Researcher: The site on this target, a four-helix bundle copper-binding protein from Algoriphagus, has a phenylalanine near the end of the chain, with alanines and acidic residues on a neighboring helix. The binder is a nanobody, numbered sequentially rather than by an antibody scheme.

The target sequence is MTSLTPLKSDLCNALEQCIKDVQLLISTIKHGSDMKEFIAVAEHCLEACMACLDACESGRFDRGIMMADSAEACALCADQCESLDLPESRKCLASCKICLEELFHLLA

The starting nanobody is QVQLVESGGGLVQAEGSLRLSCLVSGDTSLAVALGWYRQAPGKQREFVARIYRSGYLLYADSVRGRFTISKDNSKKTLYLQMGSLQPEDTAVYYCRLESPYDYWGQGTQVTVSS

A model of the two together, with the target as the first chain:
Amino acid sequence: MTSLTPLKSDLCNALEQCIKDVQLLISTIKHGSDMKEFIAVAEHCLEACMACLDACESGRFDRGIMMADSAEACALCADQCESLDLPESRKCLASCKICLEELFHLLA
Amino acid sequence: QVQLVESGGGLVQAEGSLRLSCLVSGDTSLAVALGWYRQAPGKQREFVARIYRSGYLLYADSVRGRFTISKDNSKKTLYLQMGSLQPEDTAVYYCRLESPYDYWGQGTQVTVSS
């Protein structure tokens, strides 16, 4: 039996970093009233990544719809980050792209 | 596996309208987004509009308010309704499906004359 619990996979590491970067971005922009839609997208990404990370760490990783939903959330969040010119949005953009690449590799 | 076929391009006068269609065939269950891109002569391909699997819509600033992306799941067709067309909208328009494998259509020419 192969377990990912003793060693973190590239996906688990990417998800952990993406969650941290999205949380920081939300906290940075959360007081801006014109950012409601962006925050909703970022919160969607956070929820999807957290669910995917839980599955990844438990070693009970079910391919398919969960991964596609997470990939969509990462792709959408990355596109929104490109419209912002903040250090936090650039970090978030990079993290979301790495998550997307890892998810696509596993879905392929 | 997945095929994308664009149609609806042509010659149109400035301030005119066109509707592009993209027929999507194959298994799209893992697709995260469908979108339109364009490439004008001598320029890099640029993003125009995208619809995500969640239904969220995104537009390039240059087309917001003039173009509308939509899809009809029963006809497996993605649309781009283009209004208030200007000569700078002249380009080959491509349909793209984002999934673990990146799929592109062959493109359809849109020419806007002044």
């Amino acid at each position: 039996m192969t377990s990912l619990t003793p060693l973190k996979s590239d996906l688990c590491n990417a998800l952990e970093q993406c969650i941290k970067d999205v949380q920081l971005l939300i906290s940075t922009i959360k007081h801006g009233s014109d950012m409601k839609e962006f925050i909703a997208v970022a919160e969607h990404c956070l929820e999807a990544c957290m669910a995917c990370l839980d599955a990844c760490e438990s070693g009970r990783f079910d391919r398919g719809i969960m991964m596609a939903d997470s990939a969509e959330a990462c792709a959408l969040c990355a596109d929104q980050c490109e419209s912002l010119d903040l250090p936090e949005s650039r970090k978030c953009l990079a993290s979301c792209k790495i998550c997307l690449e890892e998810l696509f590799h596993l879905l392929a | 596996q997945v095929q994308l076929v664009e149609s609806g391009g042509g010659l149109v006068q400035a301030e005119g309208s066109l509707r592009l269609s993209c027929l999507v065939s194959g298994d799209t269950s893992l697709a995260v987004a469908l979108g339109w891109y364009r490439q004008a002569p001598g320029k890099q391909r640029e993003f125009v509009a995208r619809i995500y699997r969640s239904g969220y819509l995104l537009y390039a600033d240059s087309v917001r308010g003039r173009f509308t992306i939509s899809k009809d799941n029963s006809k497996k067709t993605l649309y781009l309704q283009m209004g208030s067309l200007q000569p700078e909208d002249t380009a080959v328009y491509y349909c793209r499906l984002e999934s673990p494998y990146d799929y592109w259509g062959q493109g359809t020419q849109v020419t806007v004359s002044s």

Modeller: Every structure and outcome here is a computed prediction, with no laboratory measurement behind it. The nanobody's CDR1 and CDR3 sit around that phenylalanine, the target's Phe104, while CDR2 covers the target's Glu72 and Asp79. Each trial changes the nanobody and is compared with the best design so far.

Researcher: What happens with L30S+Y56I, in CDR1 and CDR2?

Modeller: The pair is computed to be strongly unfavorable. The binder's Leu30 rests against the target's Gly64 and Leu107, while its Tyr56 covers Glu37, Val41 and Leu76 and hydrogen-bonds to Glu37 and Gln80. The variant has no reliable placement. Both replacements are smaller and may cover too little, but their effects cannot be separated.

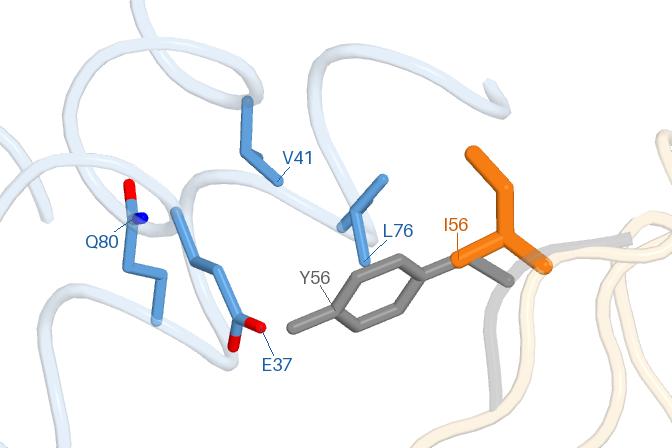
Y56I is shown near Glu37, Val41, Leu76 and Gln80, with the old side chain gray, the new one orange and target residues blue. Only one of the repeated predictions is pictured each time, with dashes for its possible hydrogen bonds; the text goes by what most predictions agree on, which may be fewer bonds.

Researcher: And R53M, in CDR2?

Modeller: It is expected to hurt badly. The binder's Arg53 lies against the target's Ala68 and Glu72 and forms a salt bridge with Asp69. With methionine, the binding arrangement becomes uncertain. A nonpolar side chain may be a poor match for these acidic surroundings.

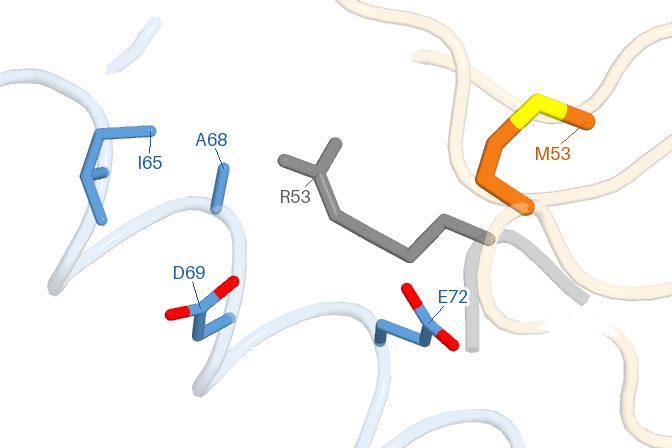
R53M is shown with the target's Ile65, Ala68, Asp69 and Glu72.

Researcher: What about R50Y+R53Y, both in CDR2?

Modeller: That combination is computed to be very unfavorable. The binder's Arg50 pairs with the target's Asp79, as Arg53 does with Asp69. Tyrosines cannot form those salt bridges and bring bulky rings, either of which might matter. No dependable complex emerges to show which.

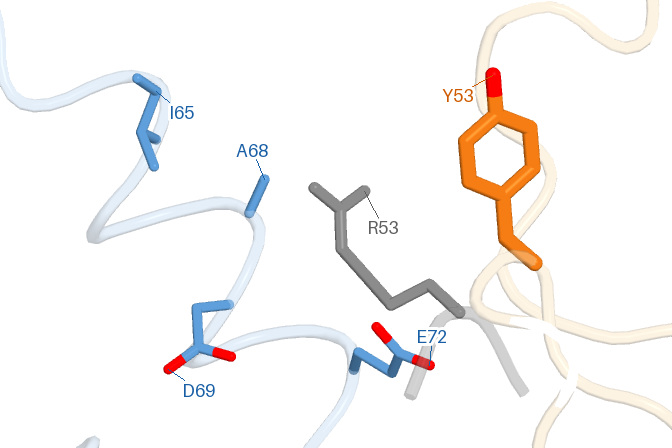
R53Y is shown with the target's Ile65, Ala68, Asp69 and Glu72.

Researcher: How does Y52W fare, in the same loop?

Modeller: It is expected to hurt. The binder's Tyr52 lies across the target's Glu72, Ala75 and Leu76 and hydrogen-bonds to Asp79. Tryptophan is larger and lacks the hydroxyl, so it may fit less well, though its position is unresolved.

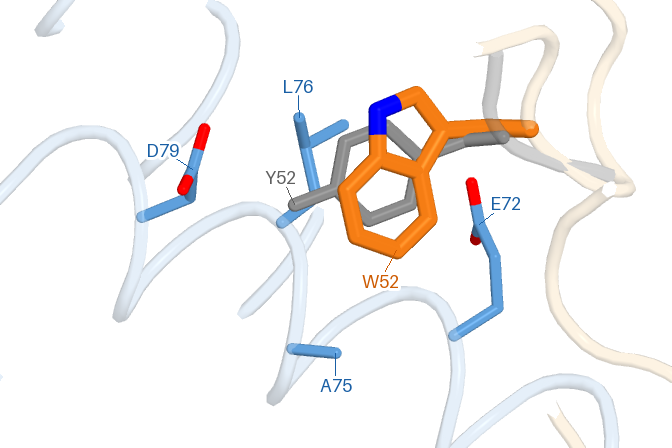
Y52W is shown with the target's Glu72, Ala75, Leu76 and Asp79.

Researcher: And Y52F?

Modeller: Phenylalanine is computed to be unfavorable too, again without a trustworthy structure. It keeps the ring and removes only the hydroxyl. Together with the tryptophan result, this suggests that the hydrogen bond to the target's Asp79 matters.

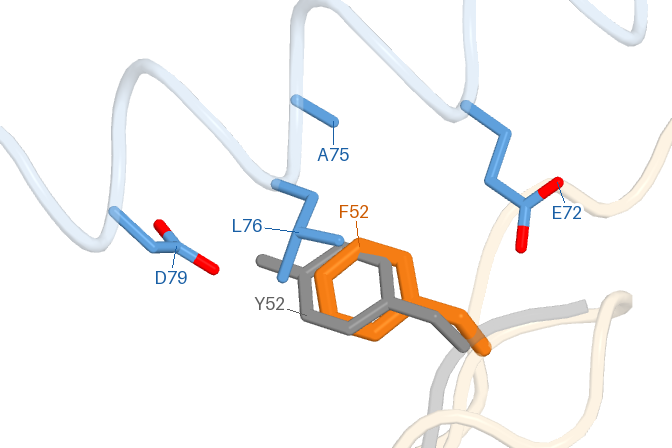
Y52F is shown with the target's Glu72, Ala75, Leu76 and Asp79.

Researcher: What does P100R do in CDR3?

Modeller: It is expected to hurt a great deal. The binder's Pro100 nestles against the target's Phe104, Leu107 and Ala108. A compact, rigid ring plausibly suits this nonpolar patch better than a long, charged chain, but the variant cannot be placed with confidence.

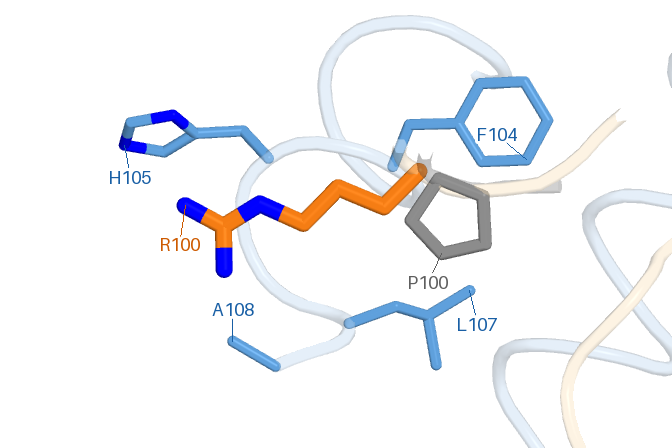
P100R is shown with the target's Phe104, His105, Leu107 and Ala108.

Researcher: Back in CDR2, what about R53K+S54Y?

Modeller: The result is computed to be strongly unfavorable. Lysine keeps the charge with which Arg53 meets the target's Asp69, while tyrosine replaces a small serine that hydrogen-bonds to Glu72. Keeping the charge is not enough in this pair. With the docking uncertain, either mutation could be responsible.

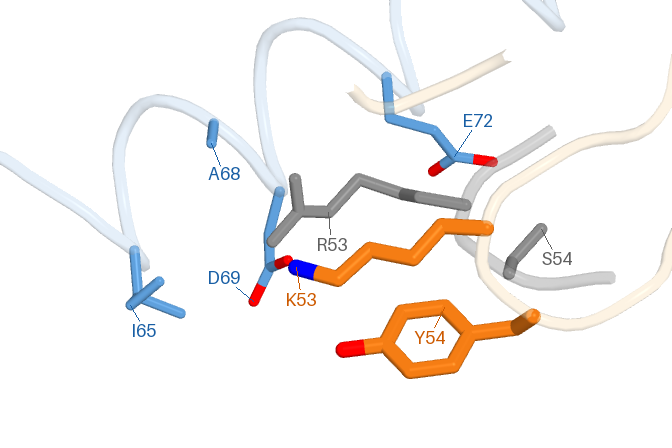
R53K+S54Y is shown laid onto the earlier design's pose, near the target's Ile65, Ala68, Asp69 and Glu72.

Researcher: How about V32I+L58Y, in CDR1 and CDR2?

Modeller: This pair is expected to help, and both mutations enter the best design so far. The binder's Ile32 keeps valine's partners, the target's Ala71, Glu72 and Phe104, and Tyr58 lies against Asp79 as leucine does. The binder's Arg53 gains a salt bridge to Glu72, and the Ser54 backbone gains a hydrogen bond to it, while Leu30 loosens from the target's Leu107. The larger side chains may seat the loops better, though this trial cannot divide the credit.

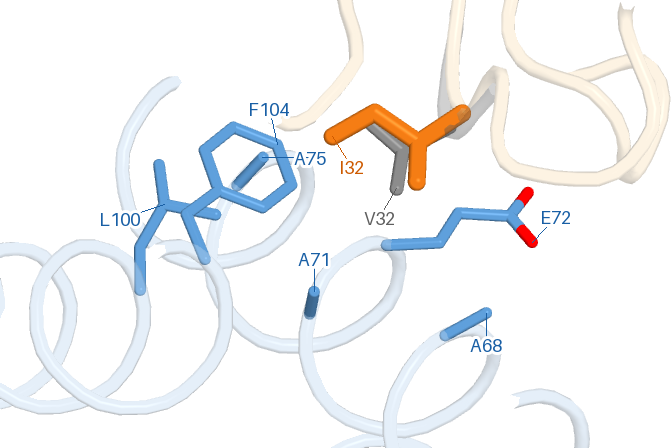
V32I is shown with the target's Ala68, Ala71, Glu72, Ala75, Leu100 and Phe104.

Researcher: From there, what happens with P100L+Y101F in CDR3?

Modeller: Together they are computed to be unfavorable. Leucine keeps proline's contacts with the target's Phe104, Leu107 and Ala108, but phenylalanine loses Tyr101's steady touch on Ala108. The binder's Leu30 picks up the target's Gly64, yet the newly gained bonds to Glu72 disappear. Changes in CDR3 seem able to disturb CDR2.

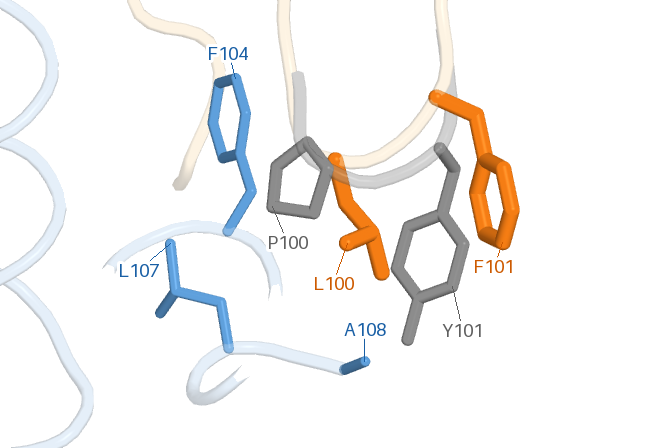
P100L+Y101F is shown with the target's Phe104, Leu107 and Ala108.

Researcher: And L57I+P100R, in CDR2 and CDR3?

Modeller: This is expected to hurt. Binder position 57 has no lasting target contact with either residue. Arg100 hydrogen-bonds to the backbone of the target's Phe104 and touches Phe104 and Ala108, but gives up Leu107. The binder's Tyr58 gains Leu76 and Gln80, and its Leu30 gains Gly64. Those additions apparently do not offset losing the recent Glu72 bonds and Tyr101's contact with Ala108.

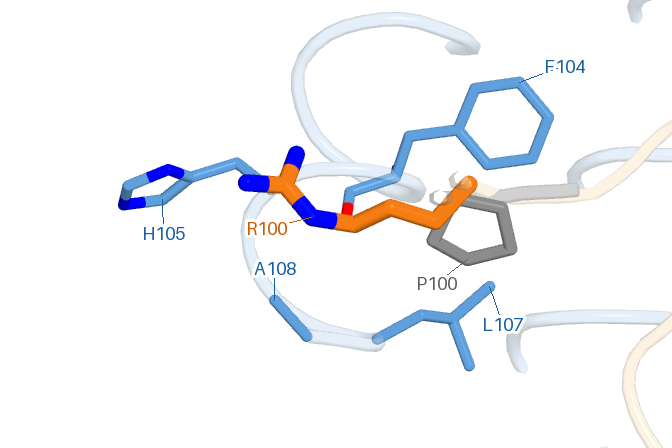
P100R is shown with the target's Phe104, His105, Leu107 and Ala108.

Researcher: What about I32L, in CDR1?

Modeller: That swap is computed to be highly unfavorable. Leucine meets the same target residues, Ala71, Glu72 and Phe104, and the only loss is between the binder's Tyr56 and the target's Val41. The contacts do not explain so large an effect. Branching next to the backbone, which valine and isoleucine share, may matter here.

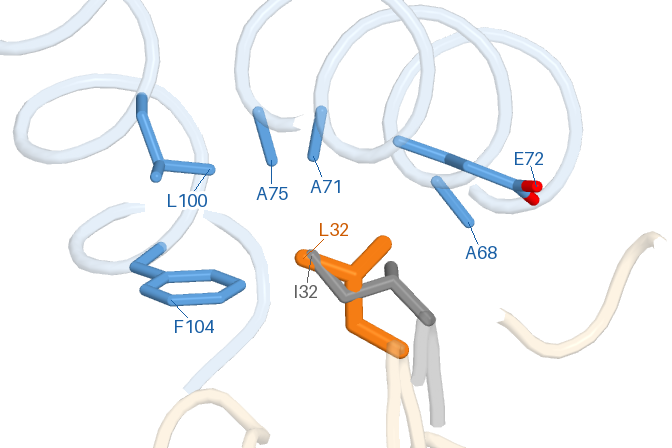
I32L is shown with the target's Ala68, Ala71, Glu72, Ala75, Leu100 and Phe104.

Researcher: And L30Y, in the same loop?

Modeller: Tyrosine is computed to be favorable and is carried forward. The binder's Leu30 only grazes the target's Leu107 at this stage, whereas Tyr30 spreads over Gly64, Ala68 and Leu107. Glycine and alanine leave room on the helix surface, which a broad ring probably fills well.

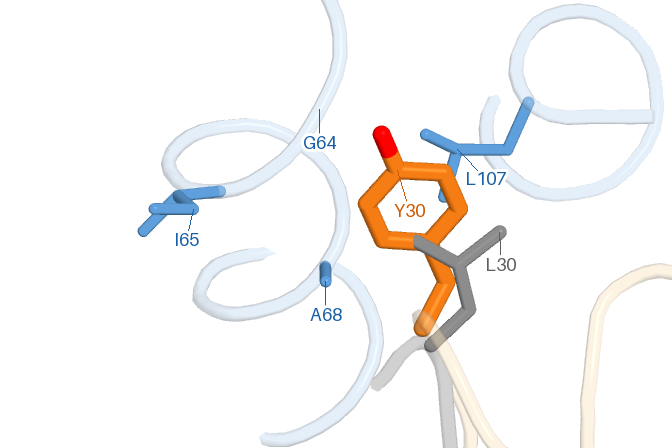
L30Y is shown with the target's Gly64, Ile65, Ala68 and Leu107.

Researcher: What does Y58L do in CDR2?

Modeller: Returning to leucine is expected to hurt. In the best design so far, Tyr58 both touches the target's Asp79 and hydrogen-bonds to its backbone. Leucine keeps only the touch. The binder's Tyr52 also loses its packing against Asp79, although Arg53 gains Ala68. This single change supports a contribution from Tyr58 itself.

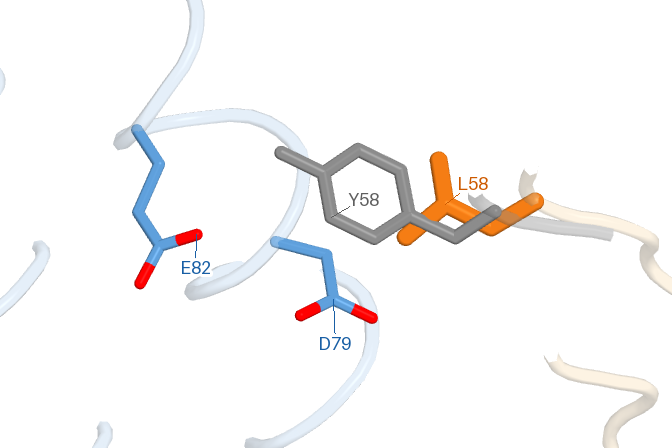
Y58L is shown with the target's Asp79 and Glu82.

Researcher: How does R53N+S54I fare, also in CDR2?

Modeller: The pair is expected to help, and both mutations are kept. Arg53's salt bridges to the target's Asp69 and Glu72 go, as does Ser54's side-chain hydrogen bond. Instead, Asn53 and Ile54 both press against Glu72 and hydrogen-bond to it through their backbones. The binder's Tyr52 gains a bond to the backbone of Leu76, and its Tyr56 gains packing against Glu37. Position 53 therefore needs no charge in this setting. A snug loop around Glu72 may be worth more, though neither mutation is tested alone.

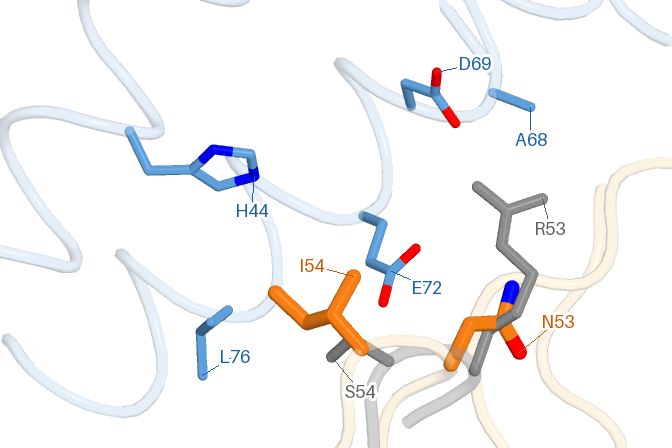
R53N+S54I is shown with the target's His44, Ala68, Asp69, Glu72 and Leu76.

Researcher: What about Y30A+S99A, in CDR1 and CDR3?

Modeller: These are computed to be very unfavorable, leaving no convincing complex. Alanine removes the ring covering the target's Gly64, Ala68 and Leu107, whereas the binder's Ser99 only brushes Phe104. The lost ring is the likelier cause, but serine could also support its own loop.

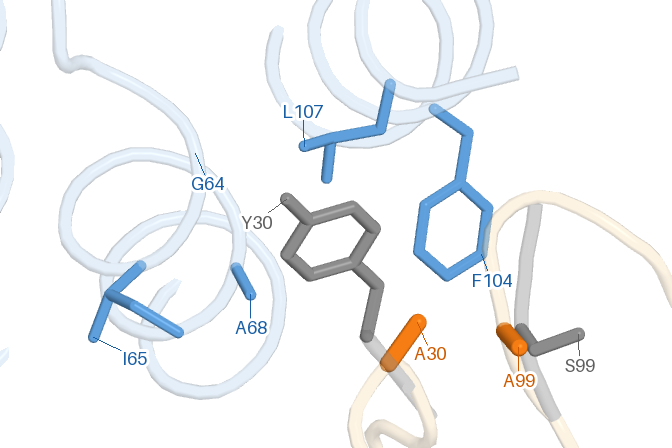
Y30A+S99A is shown laid onto the earlier design's pose, near the target's Gly64, Ile65, Ala68, Phe104 and Leu107.

Researcher: And Y30R+Y58R, in CDR1 and CDR2?

Modeller: The two arginines are expected to hurt considerably. Arg30 trades the ring's broad coverage for a hydrogen bond to the backbone of the target's Leu107. Arg58 keeps tyrosine's contacts with Asp79 without adding a salt bridge, and the binder's Tyr52 loses its bond to Leu76. Lost nonpolar coverage is a plausible cause, although both mutations may contribute.

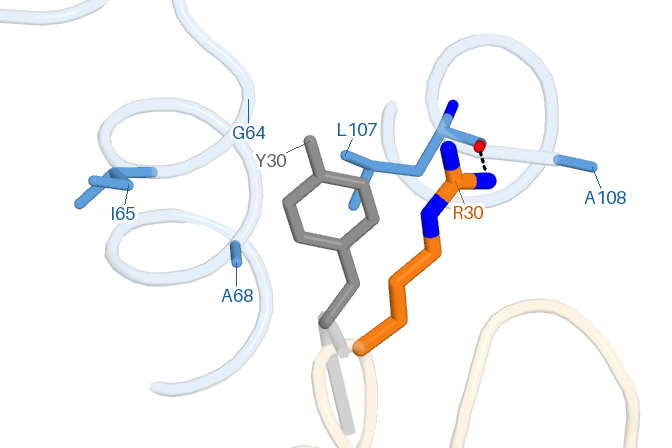
Y30R is shown with the target's Gly64, Ile65, Ala68, Leu107 and Ala108.

Researcher: What happens with Y56L+P100S, in CDR2 and CDR3?

Modeller: That is computed to be strongly unfavorable, and the nanobody docks differently. Leu56 leaves tyrosine's place against the target's Glu37, Val41 and Leu76 and only skims Glu72 and Ala75. Ser100 abandons Phe104, Leu107 and Ala108 to hydrogen-bond with the target's Glu101. Changing both widely separated contact points may remove what keeps the binder oriented.

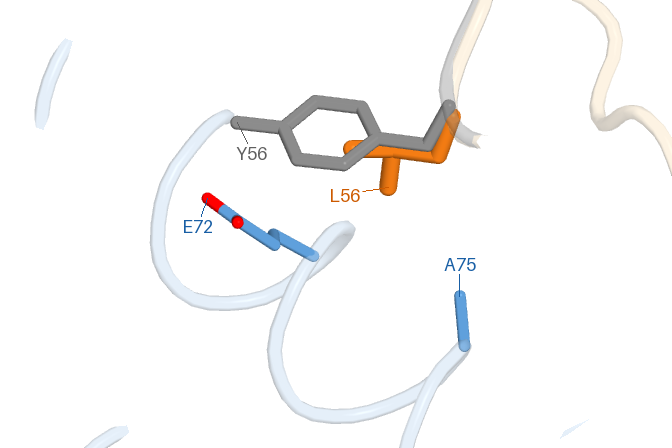
Y56L is shown near the target's Glu72 and Ala75, with the old binder laid onto the new pose.

Researcher: Which design comes out best overall?

Modeller: The one carrying L30Y+V32I+R53N+S54I+L58Y. It is computed to be far more favorable than the start, with a confidently predicted interface.

Its sequence is QVQLVESGGGLVQAEGSLRLSCLVSGDTSYAIALGWYRQAPGKQREFVARIYNIGYLYYADSVRGRFTISKDNSKKTLYLQMGSLQPEDTAVYYCRLESPYDYWGQGTQVTVSS

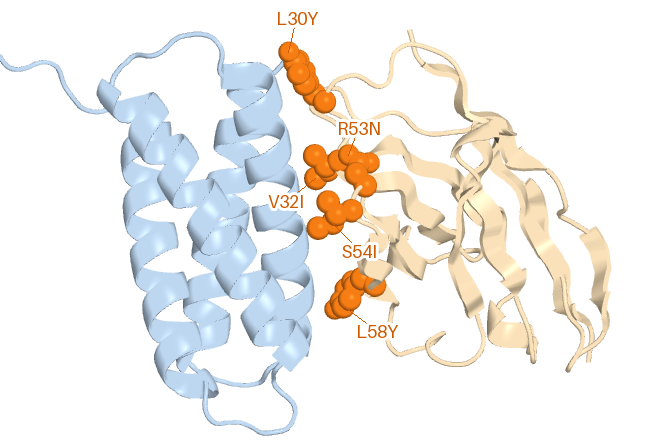
The whole final complex is shown with the target pale blue, the binder pale orange and the side chains that differ from the start as orange spheres.

Researcher: So what does this target want from a binder?

Modeller: The predictions favor shapes that cover its shallow nonpolar patches. That means a broad ring at binder position 30 over the target's Gly64, Ala68 and Leu107, isoleucine at 32 against Ala71, Glu72 and Phe104, and proline at 100 beside Phe104, with Tyr101 reaching Ala108.

On the acidic side, they favor the binder's Asn53 and Ile54 together, with their backbones holding the target's Glu72. The target's Asp79 is met by a positive Arg50, the hydroxyl of Tyr52 and a backbone-directed hydrogen bond from Tyr58, while the binder's Tyr56 covers Glu37, Val41 and Leu76. The evidence for Arg50, Tyr56 and Tyr101 comes only from paired mutations.

The predictions argue against leucine at binder position 32 or 58, tryptophan or phenylalanine at 52, methionine at 53 in the starting loop, and arginine at 100. Small or charged residues at 30 also fare poorly, though only tested in pairs. Around this site, close fit and well-placed hydrogen bonds appear to count for more than added positive charge.